Engineer: The target is a helix-turn-helix domain-containing protein from Actinomycetes.

Target sequence: MMSSTLAEALVLRLLQPGGQLTDRQVADGTGLSLRRTRRALRSLHHIGFLRQPPHRQAWELSLSGHAYTKTPTGQAMLDVPRSEITT

Starting nanobody, numbered sequentially along the chain: DVQLVESGGGLVQPGGSLRLSCAASGFTSELNLMSWFRQAPGKEREFIGAIDGSTGSAYYADSEKGRFTISRDNSKNTLYLQMNSLRPEDTAVYYCAAVARGLGRDLGLFSYWGQGTLVTVSS

This is the structural model for those sequences.
Amino acid sequence: MMSSTLAEALVLRLLQPGGQLTDRQVADGTGLSLRRTRRALRSLHHIGFLRQPPHRQAWELSLSGHAYTKTPTGQAMLDVPRSEITT
Amino acid sequence: DVQLVESGGGLVQPGGSLRLSCAASGFTSELNLMSWFRQAPGKEREFIGAIDGSTGSAYYADSEKGRFTISRDNSKNTLYLQMNSLRPEDTAVYYCAAVARGLGRDLGLFSYWGQGTLVTVSS
């Protein structure tokens, strides 16, 4: 069973390079179910690390999210080994 | 279990300074990331910065460059936010948050939050 922290790490890693992705695009890119994807997106949004641009159904990493990725904890989230991801 | 209690908020004039405190209880210090966030009415929560408990290094969001300083007193398990040159746009509820090691769920993200302290910057 994939932990919620792993799902959030996959989402951060997918969005960290930039761009704006819908729920479904994030699910496709991370390999998560849509349900797990939406939970991870809401969790990250609640703490301010993601934003939704006005009039769009898409997500992007916020300035706060980018700043978080520079902390040691944030770098660990971006650095999750693929061996910990059940493919 | 961890409890975080912020204090030091209040009314301050533009250009003024204010120091916020966050008292932490119930956790072993120095191994966790501790952070300040803020949320203005109608806006999304904003990361201000953090201190790494293991190295003592501070990290700041680019938008807060040069006006805010985060520090920690390990002997008192207390996190501080020194805010200088305050502007009306800094009016918000300020939150302390922490990443707690060994609690299972939400490892890597902020699991503990204080109730917040209100800072109002107005003439």

Analyst: All structures and binding effects here are inferred by computation, not measured.

Engineer: Is binding gained or reduced with L109N in CDR3?

Analyst: Predicted binding is sharply reduced. The binder's Leu109 sits against target Glu8, Leu44, Ile47, Phe49, Tyr68 and Met77, while the variant cannot be placed reliably. A polar amide probably suits this largely hydrophobic patch poorly. The starting design remains our reference.

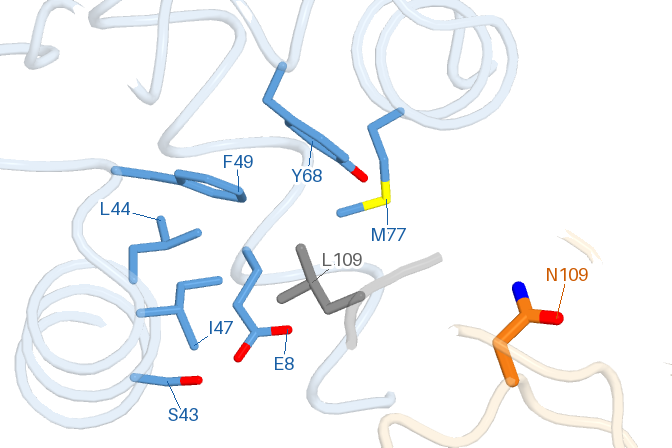
L109N, with the old side chain gray, the new one orange, and target residues including Leu44, Phe49 and Tyr68 blue. The close-ups each come from a single predicted structure, whose polar contacts are dashed; a bond that most other predictions lack is treated as absent in the text.

Engineer: Would L107F, also in CDR3, strengthen the grip?

Analyst: Yes, it strengthens predicted binding. Leucine makes a backbone hydrogen bond to target Thr5; phenylalanine rests against Thr5, Leu6, Ala76, Met77 and Val80. The ring plausibly covers more nonpolar surface. This variant becomes the reference.

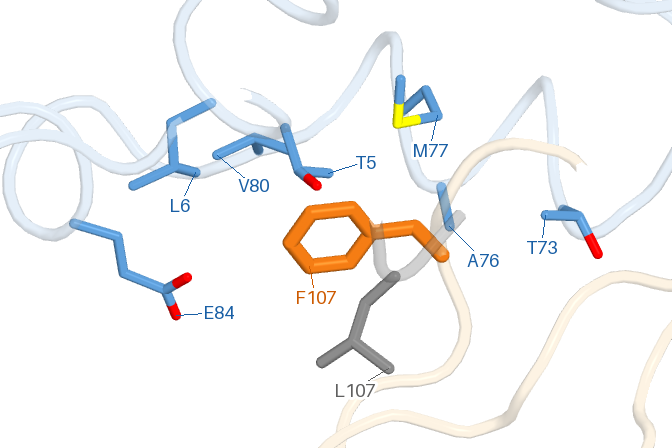
L107F beside target Thr5, Leu6, Ala76, Met77 and Val80.

Engineer: Does combining A50T, D52N and Y59V in CDR2 with F107M weaken binding?

Analyst: Yes, the predicted loss is large. In the reference, Ala50 grazes target Thr71, Asp52 meets Pro72, Tyr59 spans Lys70 to Pro72, and Phe107 covers its nonpolar patch. No dependable arrangement emerges afterward. Losing both rings may matter, but no replacement is isolated, and none is kept.

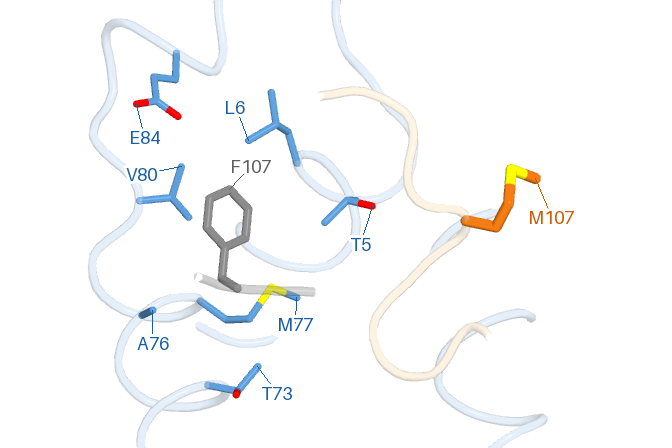
F107M near target Leu6, Ala76, Met77 and Val80.

Engineer: Is binding gained or reduced with V99I, R105E, D106A and G108S in CDR3?

Analyst: Greatly reduced, by prediction, so the reference stays. Beforehand, binder Val99 touches target Thr73, Arg105 forms a salt bridge with Glu84, Asp106 skims Thr73 and Ala76, and Gly108 has a backbone hydrogen bond to Tyr68. The new contacts are uncertain. Charge reversal could repel target Glu84, though any of the replacements might contribute.

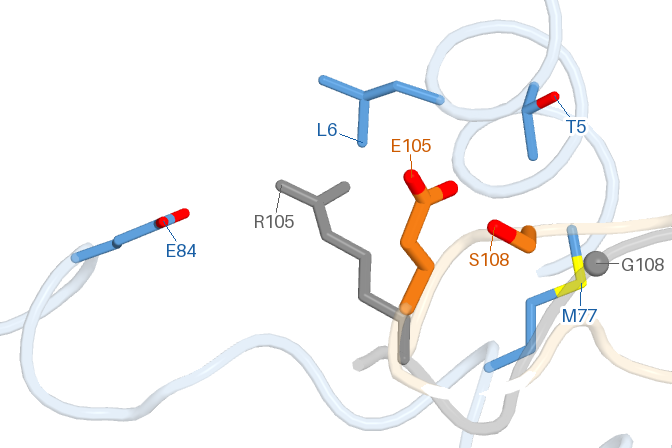
G108S and R105E with target Thr5, Leu6, Met77 and Glu84.

Engineer: Would D52I, Y59N, R105Y and F107N together tighten the hold?

Analyst: No, they weaken the modelled grip, and the binder shifts. Its residue 52 moves from target Pro72 to Thr73, and its Asn59 hydrogen-bonds to Thr71 and Thr73. However, the salt bridge to target Glu84 disappears, and binder Asn107 only brushes Ser4. Lost nonpolar packing may outweigh the new bonds. We keep the reference.

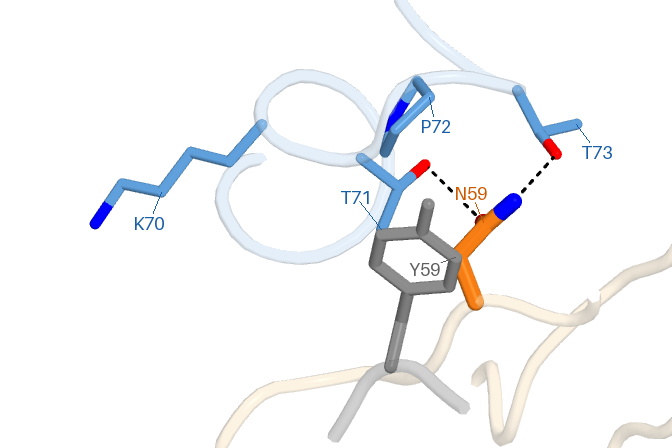
Y59N alongside target Lys70, Thr71, Pro72 and Thr73.

Engineer: Does D52E alone weaken binding?

Analyst: No, it is predicted to strengthen it. Glutamate retains aspartate's contact with target Pro72 and adds packing and hydrogen bonds at Thr73, including its backbone. The extra methylene probably supplies the reach. Elsewhere, binder Leu103 gains target Ser3, Met77 and Val80, while binder Arg105 loses its salt bridge. This is the new reference.

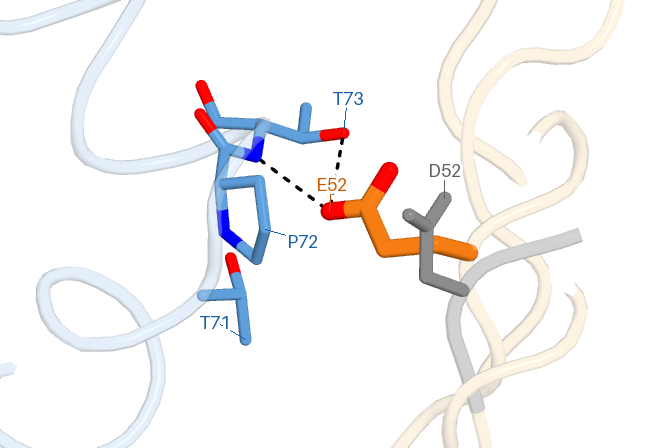
D52E beside target Thr71, Pro72 and Thr73.

Engineer: Is binding gained or reduced with V99I by itself?

Analyst: Computed binding falls steeply, so valine stays. This CDR3 side chain switches from target Thr73 to Tyr68, and binder Leu103 loses Ser3 and Met77. The added bulk may displace the loop.

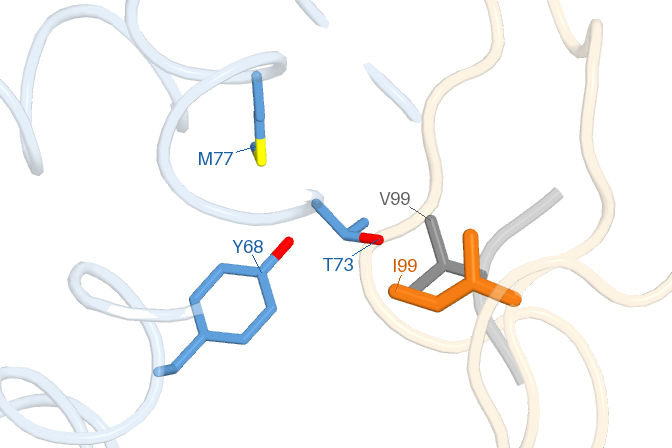
V99I with target Tyr68, Thr73 and Met77.

Engineer: Would D106A alone strengthen the grip?

Analyst: No, the expected grip is weaker. In the current reference, Asp106 hydrogen-bonds to target Ser4 and its backbone; alanine merely grazes Thr73 and Ala76. Those bonds may steady this version of CDR3, and a methyl group cannot supply them. The reference holds.

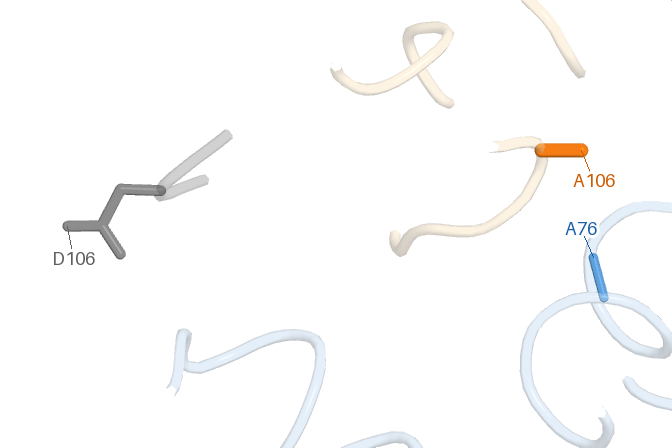
D106A near target Ala76.

Engineer: Does F110L in CDR3 weaken binding?

Analyst: Yes, severely in the prediction, which leaves the variant's placement unresolved. Binder Phe110 lies against target Phe49 and Tyr68, and these aromatic neighbours likely favor a broad ring over a smaller branched chain. Phenylalanine is retained.

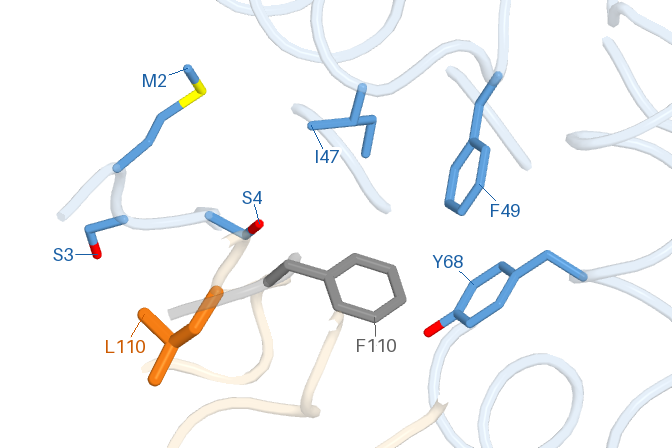
F110L with target Ile47, Phe49 and Tyr68.

Engineer: Is binding gained or reduced with E52L?

Analyst: Heavily reduced in the model, with no trustworthy bound structure. Leucine's side chain cannot reproduce glutamate's hydrogen bonds to target Thr73, suggesting that this position needs polarity as well as reach. Glutamate stays.

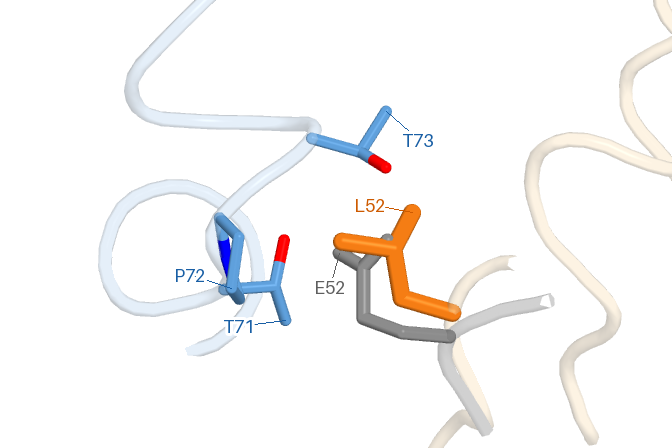
E52L next to target Thr71, Pro72 and Thr73.

Engineer: Would G104L, R105S, D106G and F107Y strengthen how the binder grips the target?

Analyst: Yes, predicted binding improves, and all four enter the reference. Where binder Gly104 hardly reaches target Ser3, leucine makes a backbone hydrogen bond to it and nestles against Leu6 and Val80. Binder residue 105 keeps its backbone bond to Thr5 but not Ser3, while 106 trades its Ser4 bonds for a backbone bond to Thr5. Binder residue 107 only skims Ser4 and Thr5, both before and after this change.

The new packing may offset losing aspartate, and glycine may let the loop settle differently from alanine, but the credit belongs to the set.

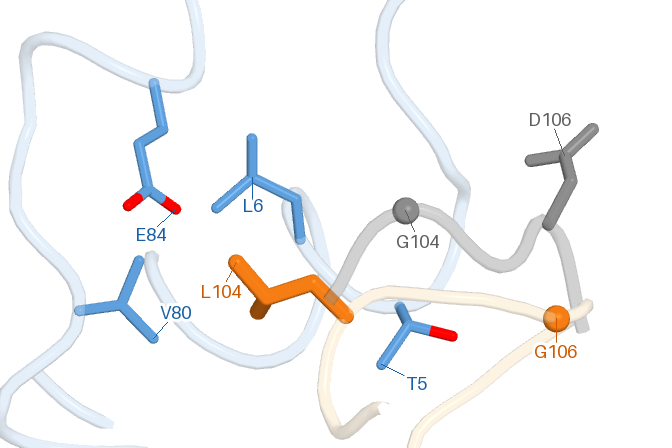
G104L and D106G with target Thr5, Leu6, Val80 and Glu84.

Engineer: Does N32G in CDR1 weaken binding?

Analyst: Yes, the computed drop is large. Asparagine hydrogen-bonds to target Thr73, whereas glycine makes no lasting contact. Binder Glu52 also loses its bond to that threonine's backbone, so these polar contacts may support each other. We retain asparagine.

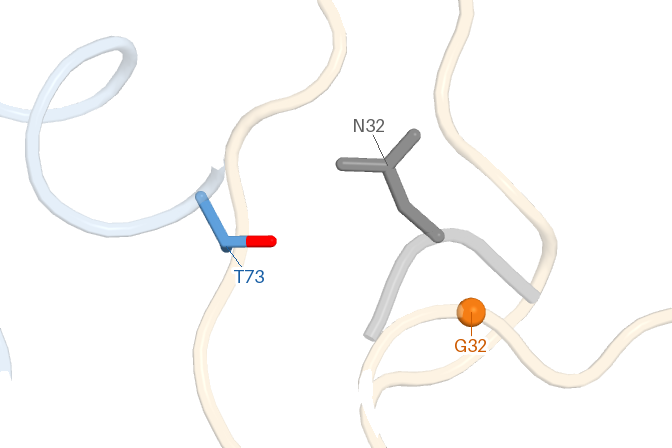
N32G beside target Thr73.

Engineer: Is binding gained or reduced with L33G, Y59D, G106N and F110S, across all three CDRs?

Analyst: Predicted binding is far lower, with no clear docking position. In the reference, Leu33 meets target Tyr68 and Thr73, Tyr59 meets Thr71 and Pro72, Gly106 bonds to Thr5, and Phe110 meets Phe49 and Tyr68. Removing so much packing surface probably hurts, though individual effects are unknown. The set is dropped.

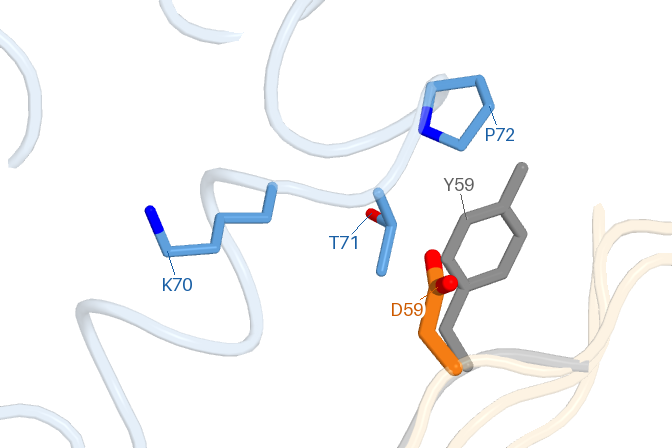
Y59D near target Lys70, Thr71 and Pro72.

Engineer: Would Y59I alone give a firmer hold?

Analyst: No, the modelled hold is much weaker. Tyrosine covers target Thr71 and Pro72, while isoleucine contacts Lys70 and Thr71. The binder's framework Phe47 also loses its backbone bond to target Ser64 and its contact with Tyr68. A ring against proline may help seat this face, and tyrosine stays.

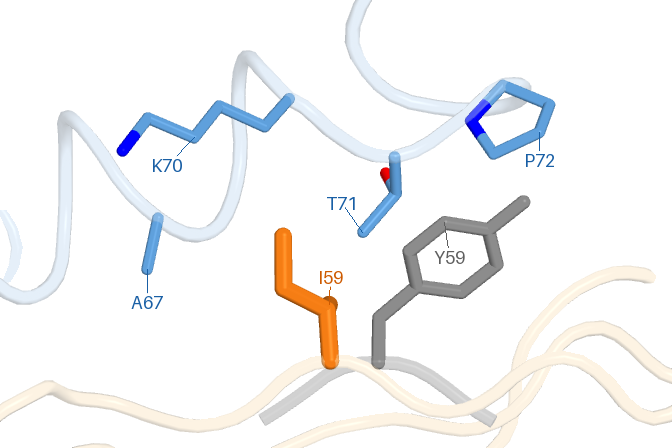
Y59I with target Ala67, Lys70, Thr71 and Pro72.

Engineer: Does S105Y in CDR3 weaken binding?

Analyst: Yes, a large loss is expected. Serine's backbone bond to target Thr5 gives way to glancing contacts with Ser3 and Glu84, and binder Leu104 loses Ser3 and Leu6. Since arginine also allows the Thr5 bond, the ring's shape in this remodelled loop may matter more than size. Serine remains.

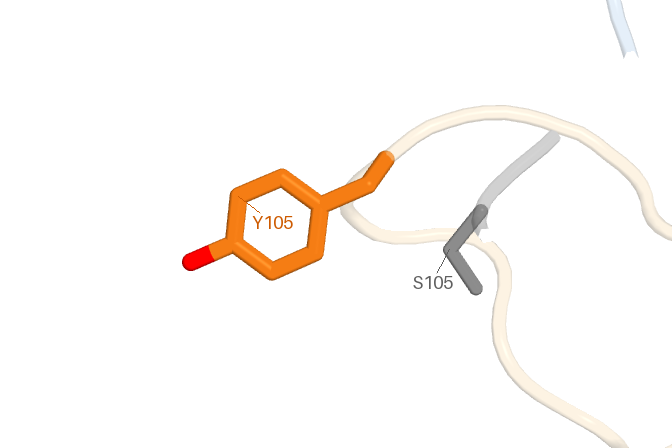
S105Y, with no target residue close enough to be drawn.

Engineer: Is binding gained or reduced with L103Y in the same loop?

Analyst: Neither; predicted binding is about the same. Tyrosine preserves leucine's contact with target Met77 and adds a backbone bond to Thr5, while binder Leu109 loses Ala9. These changes may cancel. The reference keeps leucine.

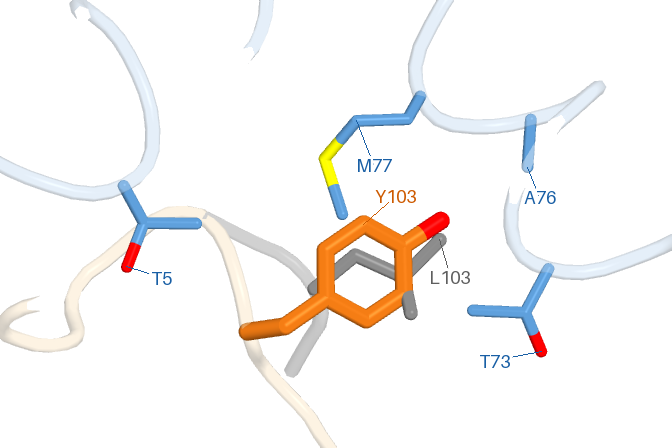
L103Y among target Thr5, Thr73, Ala76 and Met77.

Engineer: Which design comes out best overall?

Analyst: The one carrying D52E, G104L, R105S, D106G and L107Y relative to the start. Its predicted binding is far better, with moderate confidence in the modelled interface.

Final sequence: DVQLVESGGGLVQPGGSLRLSCAASGFTSELNLMSWFRQAPGKEREFIGAIEGSTGSAYYADSEKGRFTISRDNSKNTLYLQMNSLRPEDTAVYYCAAVARGLLSGYGLFSYWGQGTLVTVSS

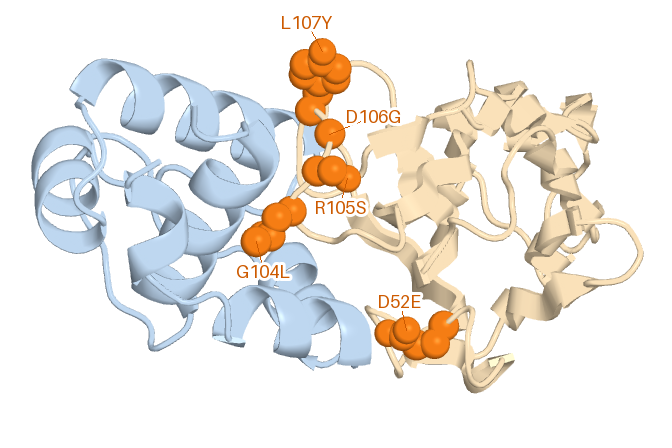
The whole final complex, with the target pale blue, the binder pale orange, and side chains that differ from the start as orange spheres.

Engineer: What does this target want from a binder?

Analyst: The predictions favor a hydrophobic centre, with binder Leu109 against target Leu44, Phe49 and Met77, and aromatic Phe110 against target Phe49 and Tyr68. Framework Phe37, Glu44, Arg45, Phe47 and Trp113 also make contact, though their preferences are untested.

Around target Thr71 to Thr73, they favor a binder with tyrosine at 59, compact valine at 99, and hydrogen-bonding Asn32 and Glu52. In CDR3, the favored combination puts Leu104 against target Leu6 and Val80, with small residues at 105, 106 and 108 making backbone bonds to target Thr5. Binder position 103 accepts leucine or tyrosine.

They disfavor a polar amide at binder position 109, losing the rings at 59 or 110, extra bulk at 99, tyrosine at 105, and removing the hydrogen-bonding side chains at 32 or 52.